# Minibinder design against an Actinoplanes XRE family regulator

The target was a DNA-binding XRE family transcriptional regulator from Actinoplanes, possibly just one domain of it.

Target sequence: MTDTAPPHRQVTGDVDGQLIRKLRVEQGFTAATLARKAKPASLQHICDIERGRRKPSPVLLSRIAKALNTTSADLMRTPEAAGVNR

Starting binder: SEEQERMLNQLKELAEEIKKGGEGKKALFRLDNIFGDNYDFFPPEVASRVFSEIMKIDAAKDKLSEKELKKKLLELIDFILKALKEVMANA

Predicted complex (target, then binder):
Amino acid sequence: MTDTAPPHRQVTGDVDGQLIRKLRVEQGFTAATLARKAKPASLQHICDIERGRRKPSPVLLSRIAKALNTTSADLMRTPEAAGVNR
Amino acid sequence: SEEQERMLNQLKELAEEIKKGGEGKKALFRLDNIFGDNYDFFPPEVASRVFSEIMKIDAAKDKLSEKELKKKLLELIDFILKALKEVMANA
């Protein structure tokens, strides 16, 4: 019965791993440092996510977003972004 | 391949920059990015070992002297170069 908008939404869409890498690099972080900030991620796990080979869990995505000073929603890929970067 | 040759050249250039007095933390940042873009070229056990070494060096970077940091980076770069040359020779 409580169909009013919940205070948060699950992040279940396609994560923009290239944006994660872009924001990390712009802030001067090694992927190793991001992995440590977003524990319990391994370095390979972060690299896999950045290249789009793995999807982070909602909790891990939230930790990555916090480490990058952004939101999980901002890290989600839009359908047009998938086609525009040709 | 051209991508493997590009990685080879990037690693060689990075090693030369370290030897010429480049900053160790900047070199670590560049190595992290180079390998993070190219780990698919390597057998999984080799990639896993390099990832582990990068994590160790990165965790210790503020505790290591500049000389020690550069030495660890050059040793790791040499290991990666040897592994990449083996992959390229077997292609």

All structures and binding changes described here were predicted computationally, not measured in the lab.

## Helix 2 and the target loop

The first variant combined F29I and F41L. Binder F29 lay against target V25, G28, F29 and T30, while F41 had no consistent target contact. Predicted binding was improved, and the variant became the current lead. I29 touched the same four residues, and L41 stayed off the target. Elsewhere, binder L28 reached target T30, N33 reached R21, and D37 gained a backbone hydrogen bond to R51, while a few packing contacts disappeared. Helix 2 may have settled into a better position, but neither mutation can be credited alone.

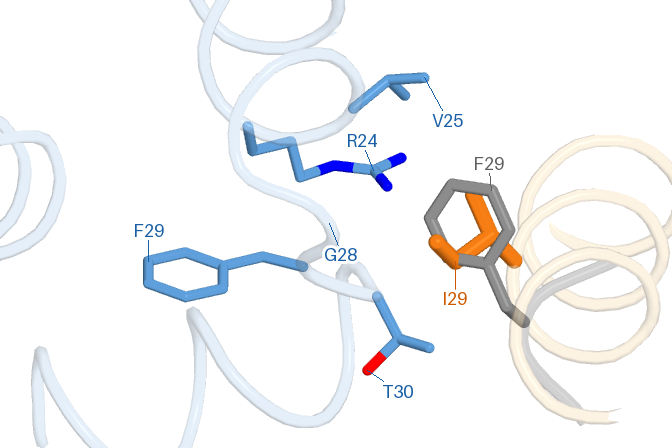
F29I beside target R24, V25, G28, F29 and T30, with the old side chain in gray, the new one in orange and target residues in blue. These views use one predicted model apiece and draw its polar contacts as dashes; the description keeps to bonds found in a majority of the models.

## Polar contacts on helices 2 and 3

D58H replaced a helix 3 aspartate that hydrogen-bonded to target T30 and T33, including the T33 backbone, rested against T30 and A32, and formed a salt bridge with R36. The variant was a much poorer predicted binder. No reliable binding mode emerged, probably because a bulkier, mostly neutral ring could not reproduce the carboxylate's network.

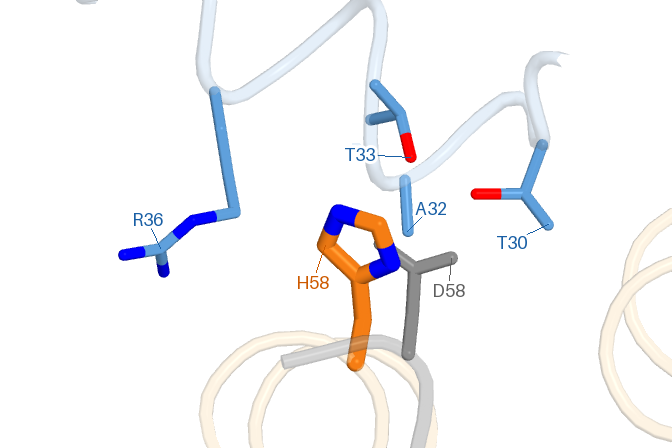
D58H with target T30, A32, T33 and R36.

N33P, D40L and K61R were made together. Binder N33 touched target R21 and hydrogen-bonded to R24, D40 formed salt bridges with R51 and R53, and K61 hydrogen-bonded to T33 near the like-charged R36. Predicted binding was sharply reduced. All three new residues only grazed the target. Leucine cannot pair with arginine and proline tends to distort helices, so either could have contributed.

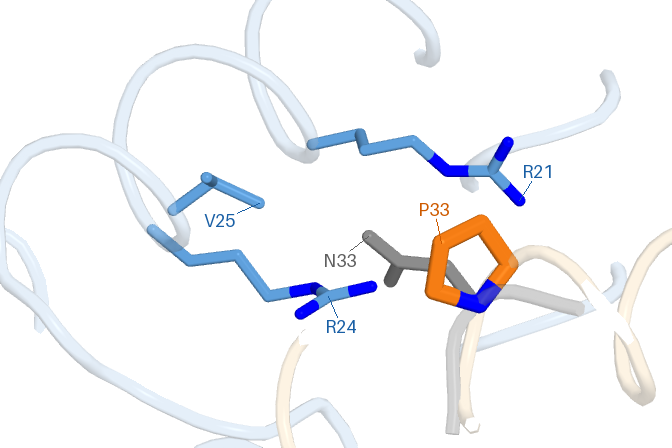
N33P with target R21, R24 and V25.

## Packing around target L43, T30 and R36

Binder F51, on helix 3, sat against target L43 and Q44. Mutating it to leucine (F51L) was predicted to be deleterious. L51 kept the L43 contact but lost Q44, suggesting that the larger ring was needed to span both.

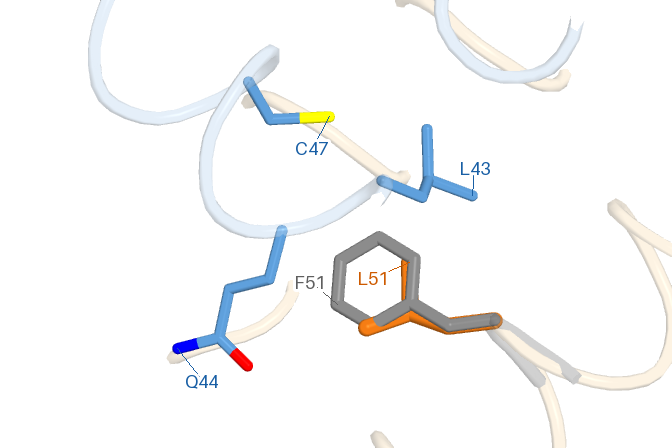
F51L with target L43, Q44 and C47.

The next variant paired L28F with the reversion I29F. Binder L28 touched target T30, and I29 touched V25, G28, F29 and T30. The pair made a far poorer predicted binder. Both rings kept their predecessors' partners, but binder D37 lost its backbone hydrogen bond to target R51, and Y39 shifted from Q44 toward C47 and R51. Two adjacent aromatics may have displaced helix 2.

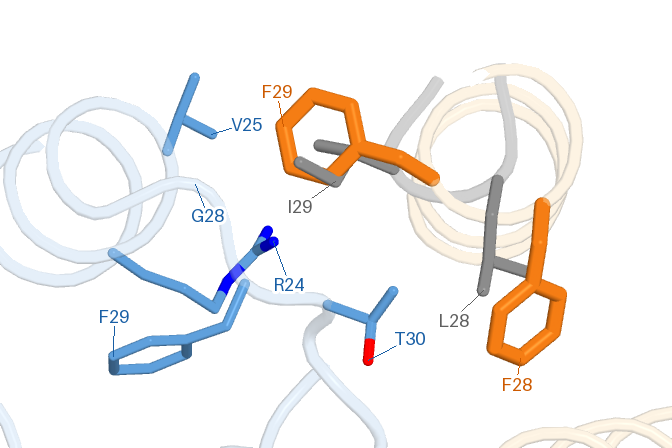
I29F and L28F with target R24, V25, G28, F29 and T30.

A59L enlarged a binder residue that only brushed target R36. Predicted binding was greatly reduced. The leucine made no more contact than alanine had. On helix 2, D32 gained a salt bridge with target R24 but lost its contacts with A31 and the A32 backbone, and Y39 lost its hydrogen bond to Q44. This hinted at a shifted interface, although the local contacts did not explain so large an effect.

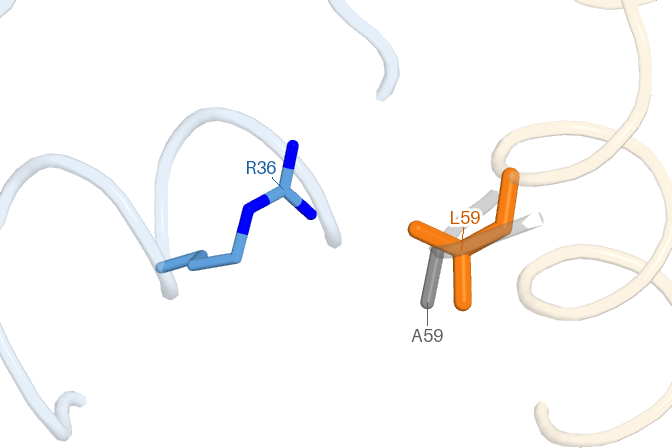
A59L beside target R36.

## The faces of target Q44, D48 and T33

Y39F, A59G and K61E came as a set. Binder Y39 lay against target Q44 and hydrogen-bonded to Q44 and D48, A59 skimmed R36, and K61 hydrogen-bonded to T33. The combination was predicted to be strongly deleterious, and its placement on the target was uncertain. Losing the tyrosine hydroxyl, putting a flexible glycine in a helix and reversing a charge were all plausible, inseparable causes.

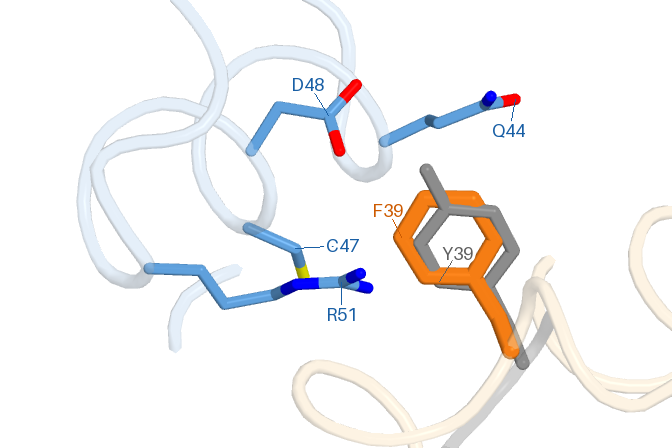
Y39F with target Q44, C47, D48 and R51.

D58G removed the binder side chain that engaged target T30, A32, T33 and R36. Predicted binding was heavily reduced, with no dependable complex. Since glycine and histidine both fared badly, the likely problem was loss of the carboxylate rather than crowding alone.

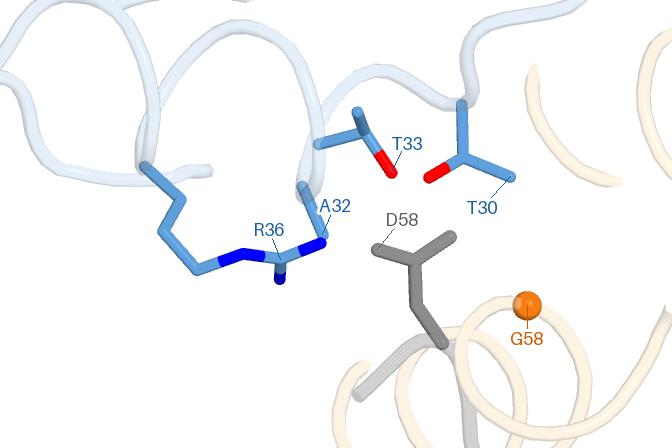
D58G with target T30, A32, T33 and R36.

## The surface between target A31 and L43

F51V shortened the binder side chain that covered target L43 and Q44. The result was a much poorer predicted binder that could not be placed with confidence. The order of phenylalanine, leucine and valine suggested that this position depended on hydrophobic bulk and reach.

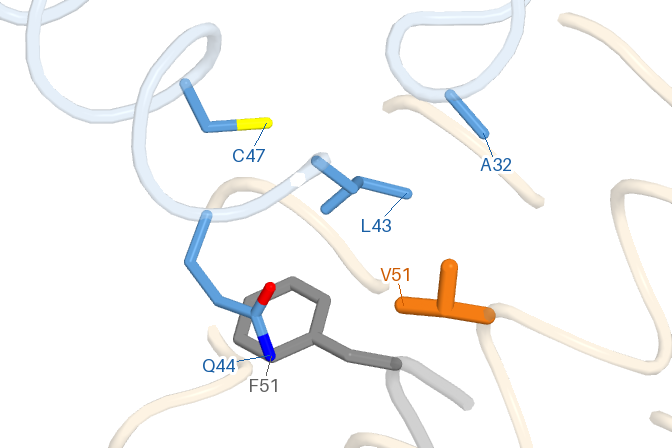
F51V with target A32, L43, Q44 and C47.

G24A was combined with D32N. Binder G24 made no persistent target contact, while D32 touched target T30 and A31 and hydrogen-bonded to the backbone of A31 and A32. The variant was a better predicted binder and became the current lead. N32 kept the same contacts and the new alanine stayed clear of the target, so the contacts did not explain the gain. Alanine may have steadied helix 2, or a neutral residue at 32 may have been easier to bury.

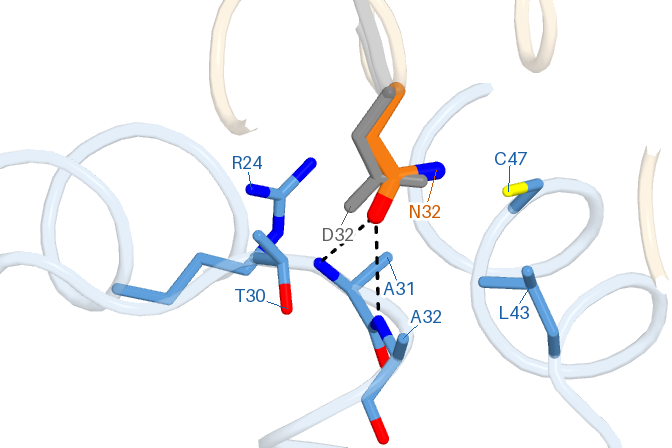
D32N with target R24, T30, A31, A32, L43 and C47.

N32Y and I54Y introduced two tyrosines. Binder N32 contacted target T30, A31 and the A32 backbone, and I54 rested on L43. Together they were predicted to be highly deleterious, leaving no trustworthy binding mode. One or both rings were probably too large for this closely fitted region.

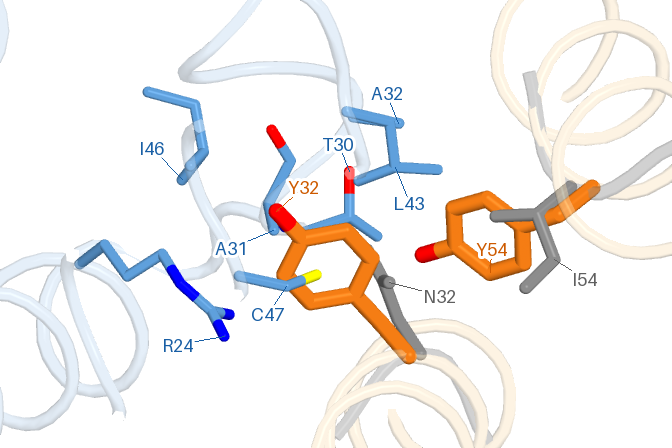
N32Y and I54Y, laid onto the earlier design's pose, with target R24, T30, A31, A32, L43, I46 and C47.

## Around the target's arginines

D40F, D58Q and A59L were applied together. Binder D40 paired with target R51 and R53, D58 bound T30, T33 and R36, and A59 lay at the fringe of R36. Predicted binding was drastically reduced, and the complex was poorly defined. The variant removed two charges that had formed salt bridges, but it also included A59L, already unfavorable alone, so the individual effects remained unclear.

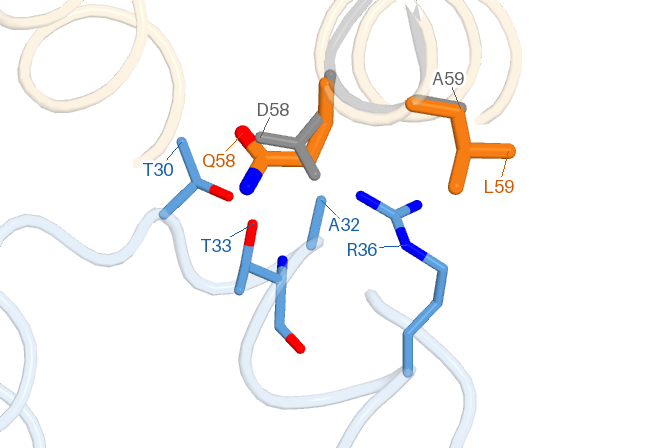
D58Q and A59L, laid onto the earlier design's pose, with target T30, A32, T33 and R36.

N33D altered the binder asparagine that touched target R21 and hydrogen-bonded to R24. This single mutation was predicted to be beneficial and joined the current lead. D33 kept the R21 contact and formed a salt bridge with R24, which apparently outweighed the nearby negative charge of target E50. Binder N32 also exchanged its T30 contact for one with L43, and I29 lost touch with V25.

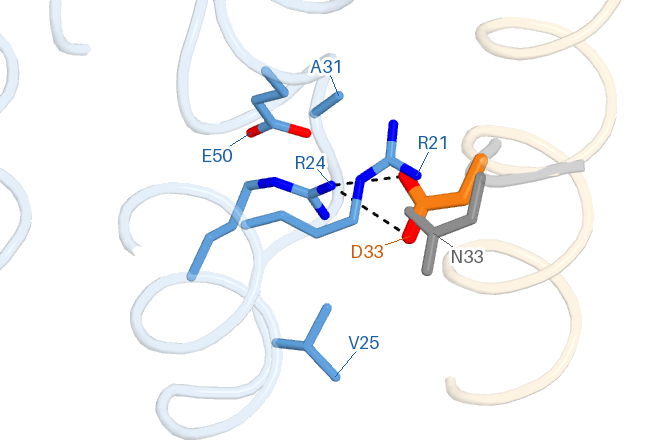
N33D with target R21, R24, V25, A31 and E50.

## The middle of helix 2

Q4M, K12Q and N32V were introduced at once. Binder Q4 and K12, on helix 1, had no regular target contacts. N32 touched target A31 and L43 and hydrogen-bonded to the backbone of A31 and A32. Predicted binding was improved, and all three were carried into the current lead. V32 touched only L43, so those hydrogen bonds were evidently dispensable here. A compact nonpolar side chain may have suited the leucine, though indirect effects of M4 and Q12, both still off the target, could not be excluded.

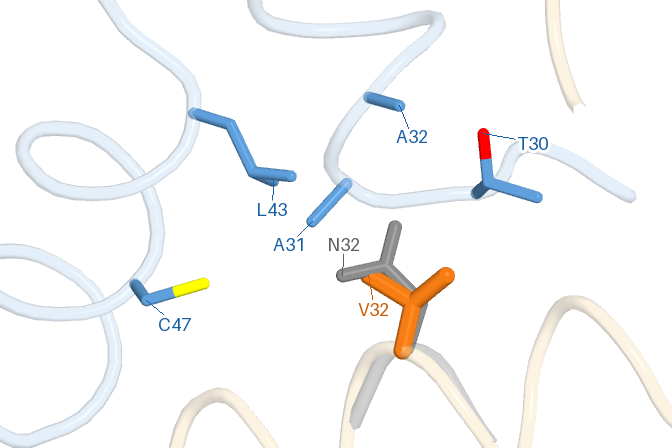
N32V with target T30, A31, A32, L43 and C47.

Another variant carried L28V, V32I and A59P. Binder L28 touched target T30, V32 touched L43, and A59 had only marginal contact with R36. It was a poorer predicted binder. V28 retained T30, I32 reached both T30 and L43, and P59 pressed against R36, but binder K61 lost its hydrogen bond to target T33. Proline may have distorted helix 3, offsetting any benefit from the added packing.

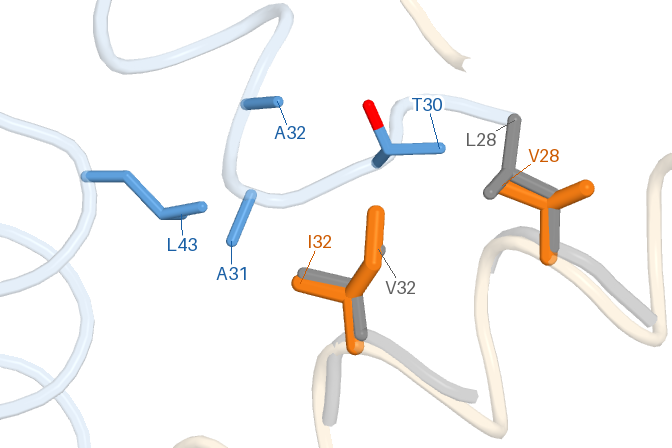
V32I and L28V with target T30, A31, A32 and L43.

D33T replaced the binder aspartate that touched target R21 and paired with R24, close to E50. Predicted binding was reduced. The threonine still touched R21 but no longer engaged R24, and binder V32 moved from target L43 to T30. The salt bridge seemed to matter more than relief from repulsion by E50.

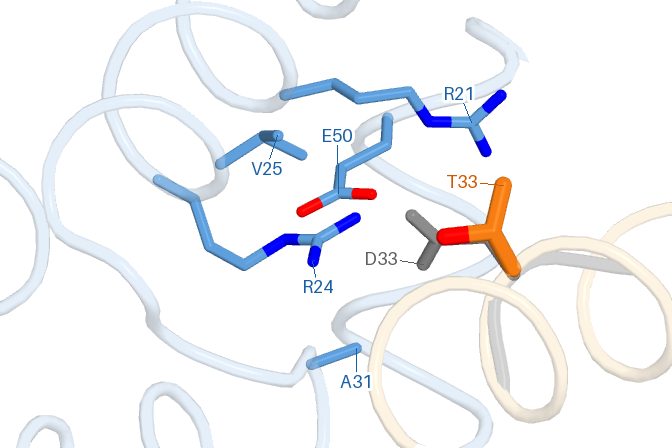
D33T with target R21, R24, V25, A31 and E50.

## The whole interface

The best design carried Q4M, K12Q, G24A, F29I, D32V, N33D and F41L. It was a far better predicted binder than the starting design, with a confidently modelled interface.

Final binder: SEEMERMLNQLQELAEEIKKGGEAKKALIRLVDIFGDNYDLFPPEVASRVFSEIMKIDAAKDKLSEKELKKKLLELIDFILKALKEVMANA

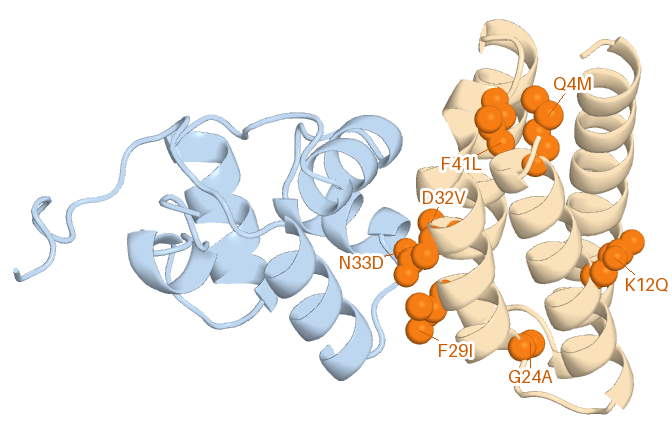
The final complex, with the target in pale blue, the binder in pale orange and side chains that differ from the start as orange spheres.

The predictions favored acidic binder residues facing the target's arginines: D33 with R24, D37 with R21, D40 with R51 and R53, and D58 with R36. The evidence was clearest at 33, where aspartate outperformed asparagine and threonine, and at 58, where it also hydrogen-bonded to target T30 and T33. Binder Y39 added hydrogen bonds to target Q44 and D48, and K61 to T33, though neither was mutated alone.

Around target L43, the predictions favored a hydrophobic cluster, with a large aromatic at binder position 51 alongside V32, I54 and M55. Aliphatic L28 and I29 covered the target's G28–T30 loop, and position 59 did best as alanine.

The predictions argued against replacing binder D58, shrinking F51 or enlarging A59. Combinations that put aromatics at 28 and 29 or at 32 and 54, removed the charge at 40, or placed proline in the contacting helices were also disfavored.